User: The target is a dimeric dUTPase of the all-alpha MazG superfamily from Salimicrobium, possibly one domain of the full protein.
Target sequence: MNLTELYEIQGGLDYHIRDRKGLQDEDLMKEKVLALYVELGELANEWRRFKFWSEDQTPRRQKMLEEYADCFSFILSLGLEGVIPMEASETGAFEAETITQQFNALFRQLSAFDDLKSKRNYIILFDLFRGLGKMLCFTEEEIETAYKTKNLENHLRQRNGY
Starting binder, the first baseline: GEEELKREAEEGQEEILELKKELLKEGVESEEGKEKLKKILEIVIRVMQKIKNYPQMRLMFKVVAMKIARGQKQLYREVGEALESVR

Co-folded model of the target and the binder:
């Protein structure tokens, strides 16, 4: 997975959105943080196994991969917004003992990043997110393909206004 | 080598920032402002071409340049278009 390439791809989408919506003067960090909270929740909802009350706890792999790609888009976009993109030499992955714990750690770290938007907090957030992908059994190839597919769909929606 | 190119990119970023400050004082529609805008675009293109073989350095320069450009609508659009065209 070439992170530099993915940041370039995300930067193109971010530029077009900001230009078309007239958002050149806006600091969108807080809105992107909220969007990531929402997408993480949607990812957990497709994983389903935390729903101890439900008769249907079967993970929905394809939908999870799509939601993971949505999360990944905002992870990349946060790095660009804060001028703190992840470098290949800084990559890692943090894995808790369970997927439920991993989700909870991600929500805590996103809150910590929102409180202090440092490169260090961004790296920890990114490492936890990569750890989640490994625990969900996604390959880097699957993640990259899903991301690029979603990015293209987002570009088309911006052009078409849908 | 690489260290020299990194220094040149950083100097280009600083120069773009100073030109933007002057552009905002002069007004983007003035002759002086338009001259500053042209100089900013020339620096963007020049630096990107010099660092074409250093993908991480190119990414960082783009991110900083776009951040600097966010304070003015026409500047933002033209810098964004230049960065997309220069490959």
């Amino acid at each position: 997975m070439n992170l530099t390439e993915l940041y370039e791809i995300q930067g193109g989408l971010d530029y077009h959105i900001r230009d078309r919506k007239g958002l050149q003067d806006e600091d969108l960090m807080k809105e992107k943080v909220l969007a990531l909270y929402v997408e993480l929740g949607e990812l957990a909802n497709e994983w389903r196994r935390f729903k101890f009350w439900s008769e249907d706890q079967t993970p929905r792999r394809q939908k999870m991969l799509e939601e993971y790609a949505d999360c990944f888009s905002f992870i990349l976009s946060l790095g660009l917004e804060g001028v703190i993109p992840m470098e290949a030499s800084e990559t890692g992955a943090f894995e808790a003992e369970t997927i439920t714990q991993q989700f909870n750690a991600l929500f805590r770290q996103l809150s910590a990043f929102d409180d202090l938007k440092s490169k260090r907090n961004y790296i920890i957030l990114f490492d936890l997110f990569r750890g989640l992908g490994k625990m969900l059994c996604f390959t880097e190839e699957e993640i990259e393909t899903a991301y690029k597919t979603k990015n293209l769909e987002n570009h088309l929606r911006q052009r078409n206004g849908y | 080598g690489e260290e020299e190119l990194k220094r040149e990119a950083e100097e280009g970023q600083e120069e773009i920032l100073e030109l933007k400050k002057e552009l905002l004082k002069e007004g983007v529609e003035s002759e002086e402002g338009k001259e500053k805008l042209k100089k900013i675009l020339e620096i963007v293109i020049r630096v990107m071409q010099k660092i074409k073989n250093y993908p991480q350095m190119r990414l960082m320069f783009k991110v900083v340049a776009m951040k600097i450009a966010r304070g003015q609508k026409q500047l933002y659009r033209e810098v964004g278009e230049a960065l997309e065209s220069v490959r």
The structures and the gains, losses and ties discussed here are all computed estimates, not measurements. Can you please tell me, is the Pro55→Glu mutant, changed on helix 3, better, worse, or the same as the baseline for binding the target?

Advisor: Worse, and by a wide margin, in the prediction. In the baseline, Pro55 only grazes the target's Thr4 and Glu8. With Glu55 the model no longer settles on a trustworthy complex, so there are no new contacts to read. One possible reason is charge: the change puts an acidic side chain near the target's acidic Glu8. Pro55 stays.

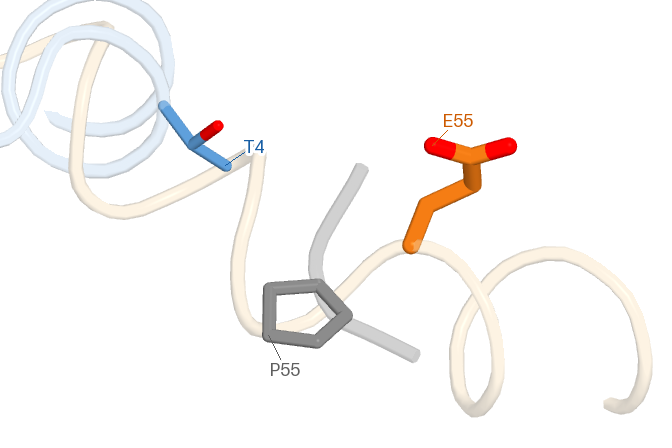
Pro55→Glu on the binder, laid onto the earlier design's pose, with the old side chain gray, the new one orange and the target's Thr4 blue. These views use one predicted model apiece and draw its polar contacts as dashes; the description keeps to bonds found in a majority of the models.

User: Next is helix 4. Tag the Arg77→Tyr mutant with one of: better, worse, tie.

Advisor: Worse, by the model's estimate. Arg77 forms a salt bridge with the target's Asp19, and its backbone hydrogen-bonds to the target's Tyr15. Tyr77 keeps only slight contact with those two residues. The binder's Glu81 gains a hydrogen bond to Tyr15, but that doesn't rescue the ranking. The likely cost is the lost positive charge opposite Asp19, which tyrosine can't replace. The baseline keeps Arg77.

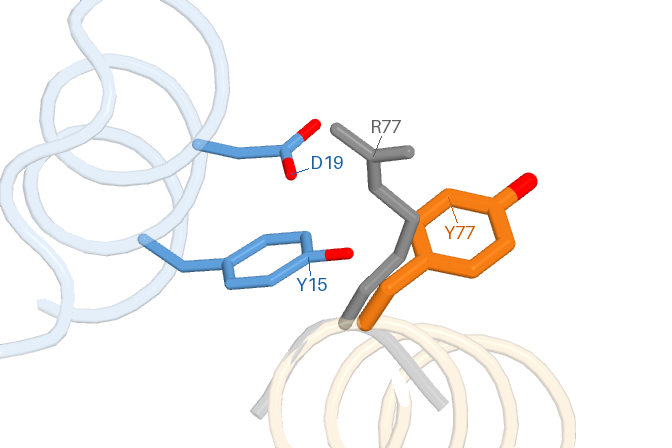
Arg77→Tyr on the binder, with the target's Tyr15 and Asp19.

User: Might Arg70→Gln, in the loop between helices 3 and 4, be expected to bind the target more poorly?

Advisor: No; predicted binding is about the same. Arg70 has mixed surroundings: a salt bridge with the target's Glu81, but also the like charge of the target's Arg18, which it lies against. Gln70 gives up both charge effects and touches Arg18, Gln24 and Glu26 only lightly. Meanwhile the binder's Lys67 forms a salt bridge with Glu81, which may make up for the one lost. A tie doesn't replace the baseline, so Arg70 remains.

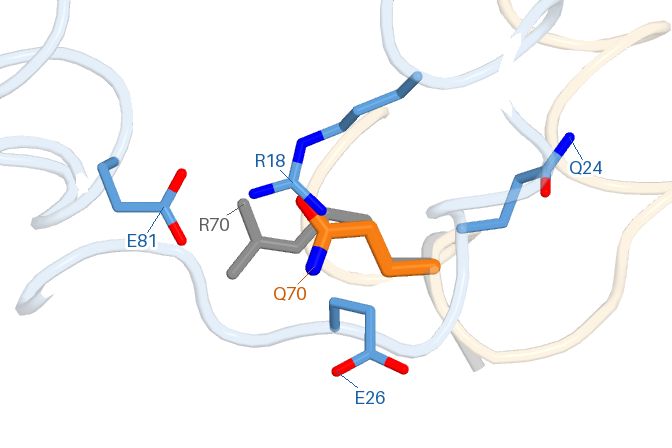
Arg70→Gln on the binder, with the target's Arg18, Gln24, Glu26 and Glu81.

User: Back on helix 3, is Gln56→Tyr harmful or helpful to the complex with the target?

Advisor: Helpful, the model predicts. Gln56 hydrogen-bonds to the target's Thr4 and rests against its Glu87. Tyr56 gives up the Thr4 bond, but its side chain hydrogen-bonds to the backbone of the target's Pro85 and to Lys119, while lying against Pro85 and Glu87. Tyrosine plausibly suits this spot because it offers both a broad ring for Pro85 and a polar hydroxyl. Tyr56 joins the baseline.

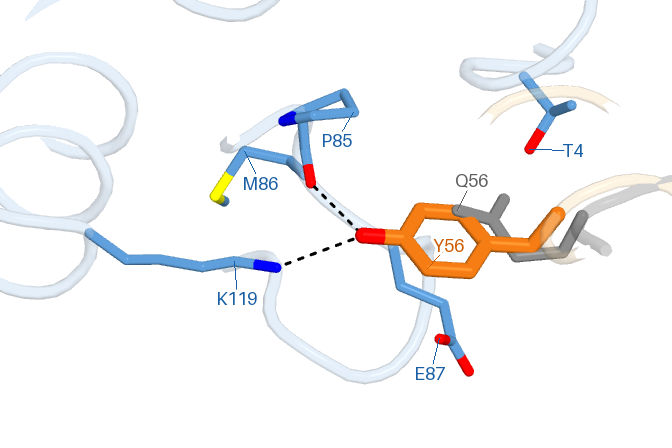
Gln56→Tyr on the binder, with the target's Thr4, Pro85, Met86, Glu87 and Lys119.

User: With Tyr56 in place, had Met66→Leu on helix 3 been chosen, would the binder have held onto the target more firmly?

Advisor: No, about as firmly as before, according to the prediction. Met66 sits against the target's Tyr15, and Leu66 does the same. Both side chains are nonpolar and similar in size, which probably explains the tie. Met66 stays.

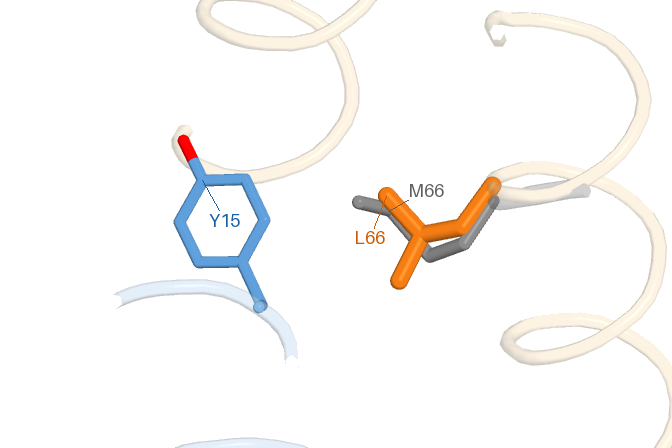
Met66→Leu on the binder, with the target's Tyr15.

User: The baseline has changed since Arg77→Tyr came up. Could you give me your verdict on it now: a help, a hindrance, or neither for binding the target?

Advisor: A hindrance again, in the model's view. Tyr56 doesn't alter the picture. Arg77 still pairs with the target's Asp19 and still uses its backbone to hydrogen-bond to Tyr15, and Tyr77 still leaves only faint contact with both. Glu81 of the binder again picks up a hydrogen bond to Tyr15, while the binder's Tyr76 loses its contact with Asp19. The same inference holds: this spot favors a positive charge. Arg77 is kept.

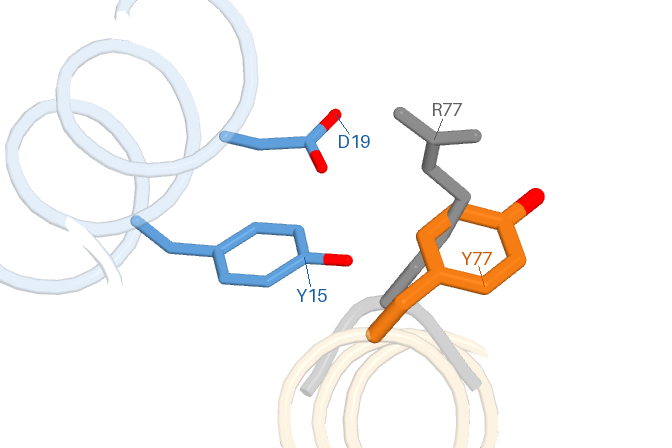
Arg77→Tyr on the binder carrying Tyr56, with the target's Tyr15 and Asp19.

User: Is the Arg58→Gln mutant, changed on helix 3, better, worse, or the same as the baseline?

Advisor: Worse, as predicted. The contacts don't clearly say why. Arg58 merely brushes the target's Glu8, and Gln58 has no lasting contact at all. The other losses are on helix 4, away from the change: Lys73 lets go of the target's Gln24, and Tyr76 and Arg77 lose packing against Asp19. Losing a positive charge near Glu8 may contribute, but that is a tentative reading. Arg58 remains.

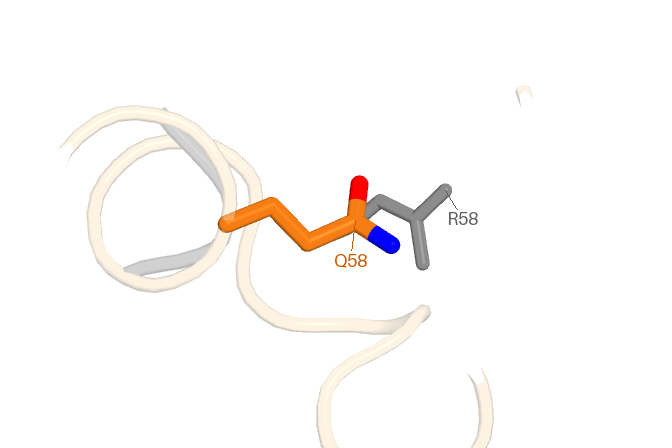
Arg58→Gln on the binder, with no target residue close enough to be drawn.

User: Tag Lys62→Ser, also on helix 3: better, worse, or tie?

Advisor: Tie, by computed ranking. Lys62 forms a salt bridge with the target's Glu8. Ser62 is too short to keep it and makes no steady contact, and the binder's Leu59 also loses its touch on Glu8. Since the ranking hardly moves, that salt bridge seems to add little to predicted binding. Lys62 stays in the baseline.

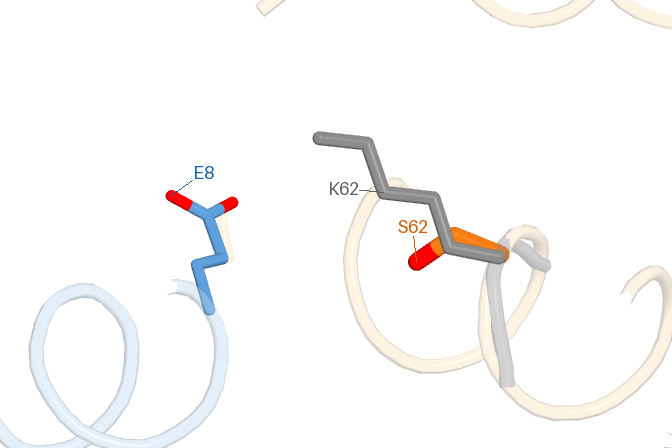
Lys62→Ser on the binder, with the target's Glu8.

User: Might Glu84→Gln, on helix 4, be expected to bind more poorly?

Advisor: No; binding is predicted to be similar. Glu84 lies against the target's Tyr15 and hydrogen-bonds to His16, and Gln84 does both as well. The two side chains are nearly the same size, so the negative charge itself appears to matter little here. Arg77 loses some packing against Asp19, without a visible penalty. Glu84 is retained.

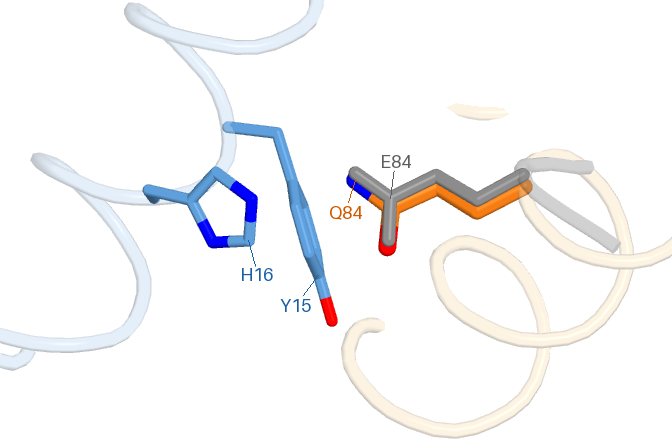
Glu84→Gln on the binder, with the target's Tyr15 and His16.

User: Is Gly80→Tyr, on helix 4, harmful or helpful?

Advisor: Helpful, in the prediction. Gly80 has no side chain and scarcely meets the target's Tyr15, whereas Tyr80 lies against it. The gain comes despite losses elsewhere: Leu59's contact with Glu8, Tyr76's with Asp19, and the hydrogen bond from Arg77's backbone to Tyr15. The added aromatic surface beside Tyr15 probably outweighs them. Tyr80 is carried forward alongside Tyr56.

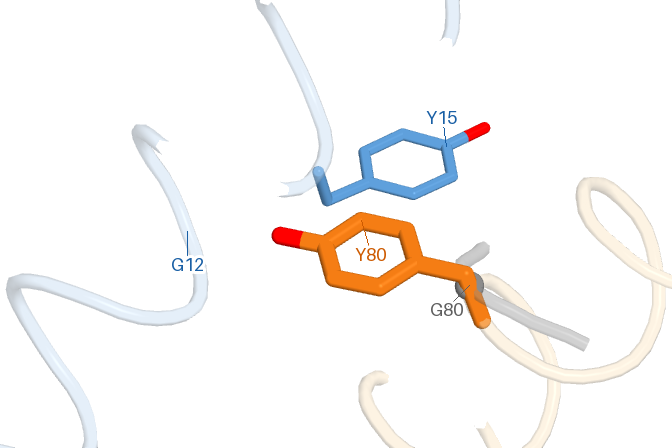
Gly80→Tyr on the binder, with the target's Gly12 and Tyr15.

User: Asp19 is acidic and nearby. Had Tyr80→Arg been chosen, would the binder have held on more firmly?

Advisor: No, less firmly, the model suggests. Arg80 does form a salt bridge with the target's Asp19 and still touches Tyr15. Leu59 and Tyr76 even regain contacts with Glu8 and Asp19, and Gly71's backbone hydrogen-bonds to Asp25. More listed contacts, then, don't guarantee a better ranking. The loss of the aromatic ring beside Tyr15 is the likeliest reason. Tyr80 stays.

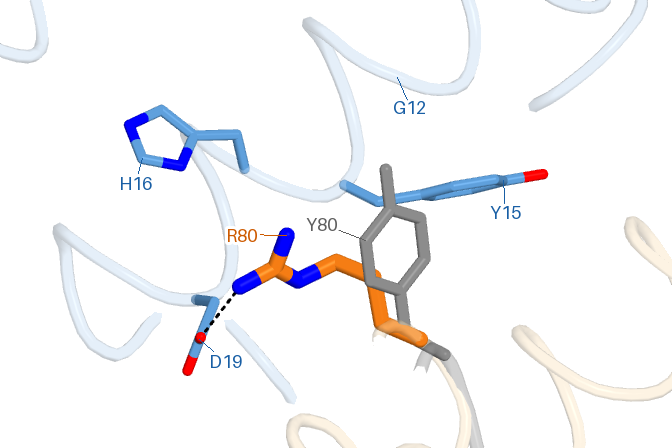
Tyr80→Arg on the binder, with the target's Gly12, Tyr15, His16 and Asp19.

User: And your verdict on Tyr56→Arg, at the earlier helix 3 position: a help, a hindrance, or neither?

Advisor: Neither, really; the predicted ranking is about level. Arg56 still reaches the same patch, hydrogen-bonding to the backbone of the target's Pro85 and Met86 and forming a salt bridge with Glu87. Against that, it brings its positive charge close to the target's Lys119, which Tyr56 doesn't. Attraction on one side and repulsion on the other may roughly cancel. Tyr56 remains.

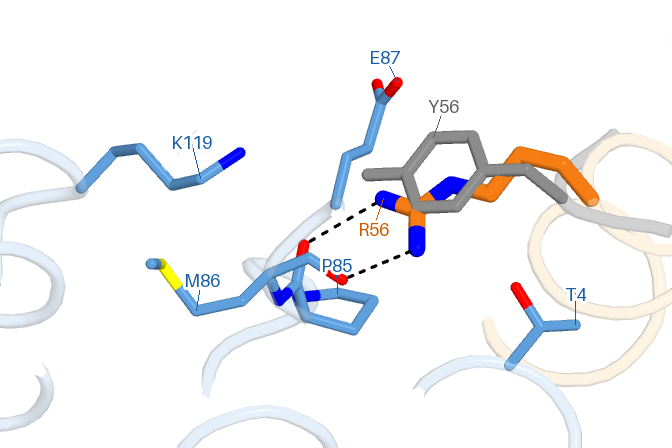
Tyr56→Arg on the binder, with the target's Thr4, Pro85, Met86, Glu87 and Lys119.

User: Is Val63→Ile, on helix 3, better, worse, or the same?

Advisor: The same, as far as the model can tell. Val63 nestles against the target's Leu80 and Val83, and the slightly larger Ile63 also reaches Pro85. Elsewhere, Leu59 gains contact with Glu8 while Arg70 loses a hydrogen bond to the backbone of Glu26. Valine may already fill this nonpolar spot well enough. Val63 is kept.

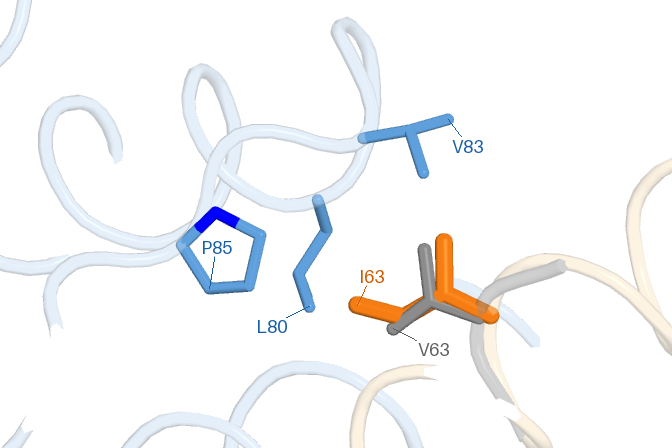
Val63→Ile on the binder, with the target's Leu80, Val83 and Pro85.

User: Tag Tyr80→Ile: better, worse, or tie?

Advisor: Worse, by prediction. Ile80 is nonpolar and still touches the target's Tyr15, and Leu59 and Tyr76 again gain contacts with Glu8 and Asp19. What is missing is the ring, as with Arg80, so greasiness alone seems insufficient beside Tyr15. Tyr80 holds its place.

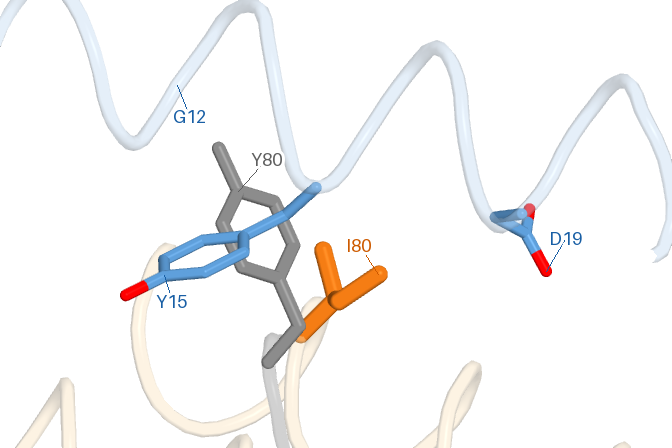
Tyr80→Ile on the binder, with the target's Gly12, Tyr15 and Asp19.

User: Then might Tyr80→Phe, which keeps a ring but drops the hydroxyl, be expected to bind more poorly?

Advisor: No; predicted binding is similar. Phe80 lies against the target's Tyr15 much as Tyr80 does, though Arg70 loses its hydrogen bond to the backbone of Glu26. This supports the idea that the ring counts here and the hydroxyl is dispensable. As a tie, it leaves Tyr80 in the baseline.

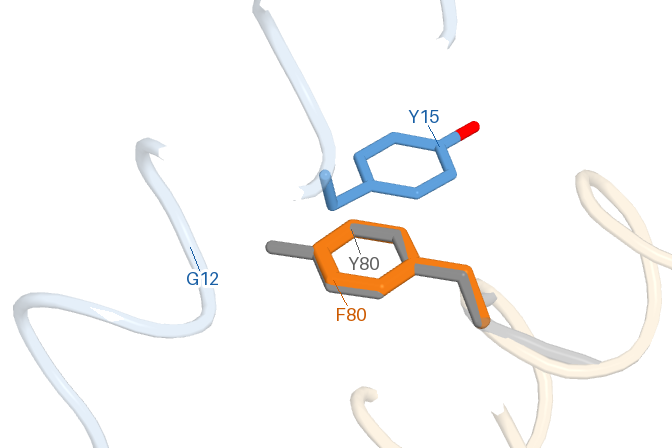
Tyr80→Phe on the binder, with the target's Gly12 and Tyr15.

User: Is Lys62→Trp harmful or helpful to the complex?

Advisor: Neither; it comes out roughly neutral in the model. Trp62 gives up the salt bridge with the target's Glu8 and lies against Gly11 instead, while the binder's Arg87 forms a salt bridge with Glu8. That replacement may balance the loss. Together with Ser62, this marks position 62 as tolerant. Lys62 stays.

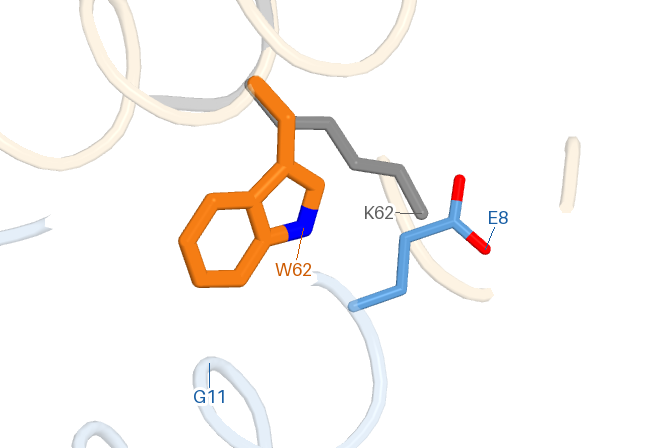
Lys62→Trp on the binder, with the target's Glu8 and Gly11.

User: Had Gln72→Pro, in the loop before helix 4, been chosen, would the binder have held on more firmly?

Advisor: Yes, more firmly, according to the prediction, though the contacts don't explain it. Gln72 just grazes the target's Asp25, and Pro72 has no steady contact. Leu59 regains Glu8, but the binder's Glu84 now sits near that same acidic residue, which is unfavorable. Proline restricts the backbone, so a stiffer loop is a possible reason, not a demonstrated one. Pro72 enters the baseline.

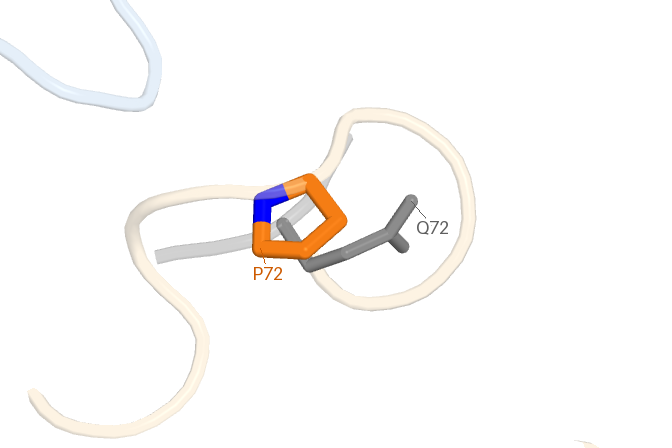
Gln72→Pro on the binder, with no target residue close enough to be drawn.

User: Which design is the overall best, and what does this target want from a binder?

Advisor: The best is the baseline as it now stands, with Tyr56, Tyr80 and Pro72. It is predicted to be far better than the start.
Final design: GEEELKREAEEGQEEILELKKELLKEGVESEEGKEKLKKILEIVIRVMQKIKNYPYMRLMFKVVAMKIARGPKQLYREVYEALESVR

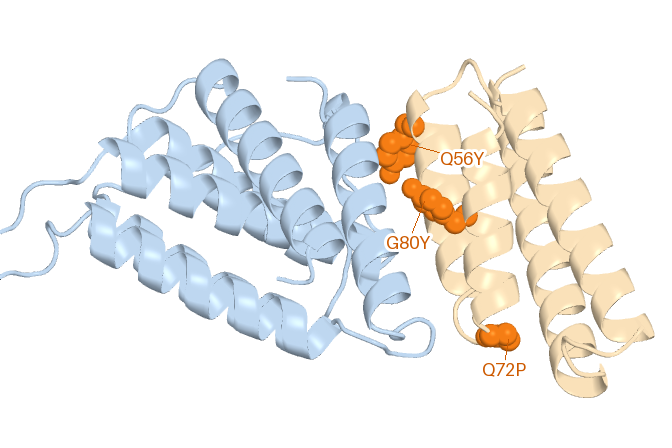
The whole final complex, with the target pale blue, the binder pale orange and the side chains that differ from the start as orange spheres.

User: So which positions carry the interface, what should each hold, and what should be avoided?

Advisor: On helix 3, the predictions favor a nonpolar face: Leu59, Met60, Val63 and Met66 meet the target's Tyr7, Tyr15, Leu80, Val83 and Pro85. Leucine at 66 and isoleucine at 63 do equally well, while 59 and 60 are untested. Position 56 favors a long side chain that can reach the backbone of Pro85 and lie beside Glu87; tyrosine and arginine rank alike, and tyrosine beats glutamine.

On helix 4, position 80 wants an aromatic ring against Tyr15. Tyrosine and phenylalanine tie, while glycine, arginine and isoleucine all rank below tyrosine. Position 77 wants to keep its arginine opposite Asp19, since tyrosine fails there on two baselines.

Positions 62, 70 and 84 are forgiving of the changes tried, so their polar contacts look replaceable. Proline at 72 is favored for reasons the contacts don't show. The predictions advise against glutamate at 55 and glutamine at 58, the latter without a clear cause. They also caution against trading the ring at 80 for one more salt bridge: what suits the neighboring target residue matters more than the number of contacts.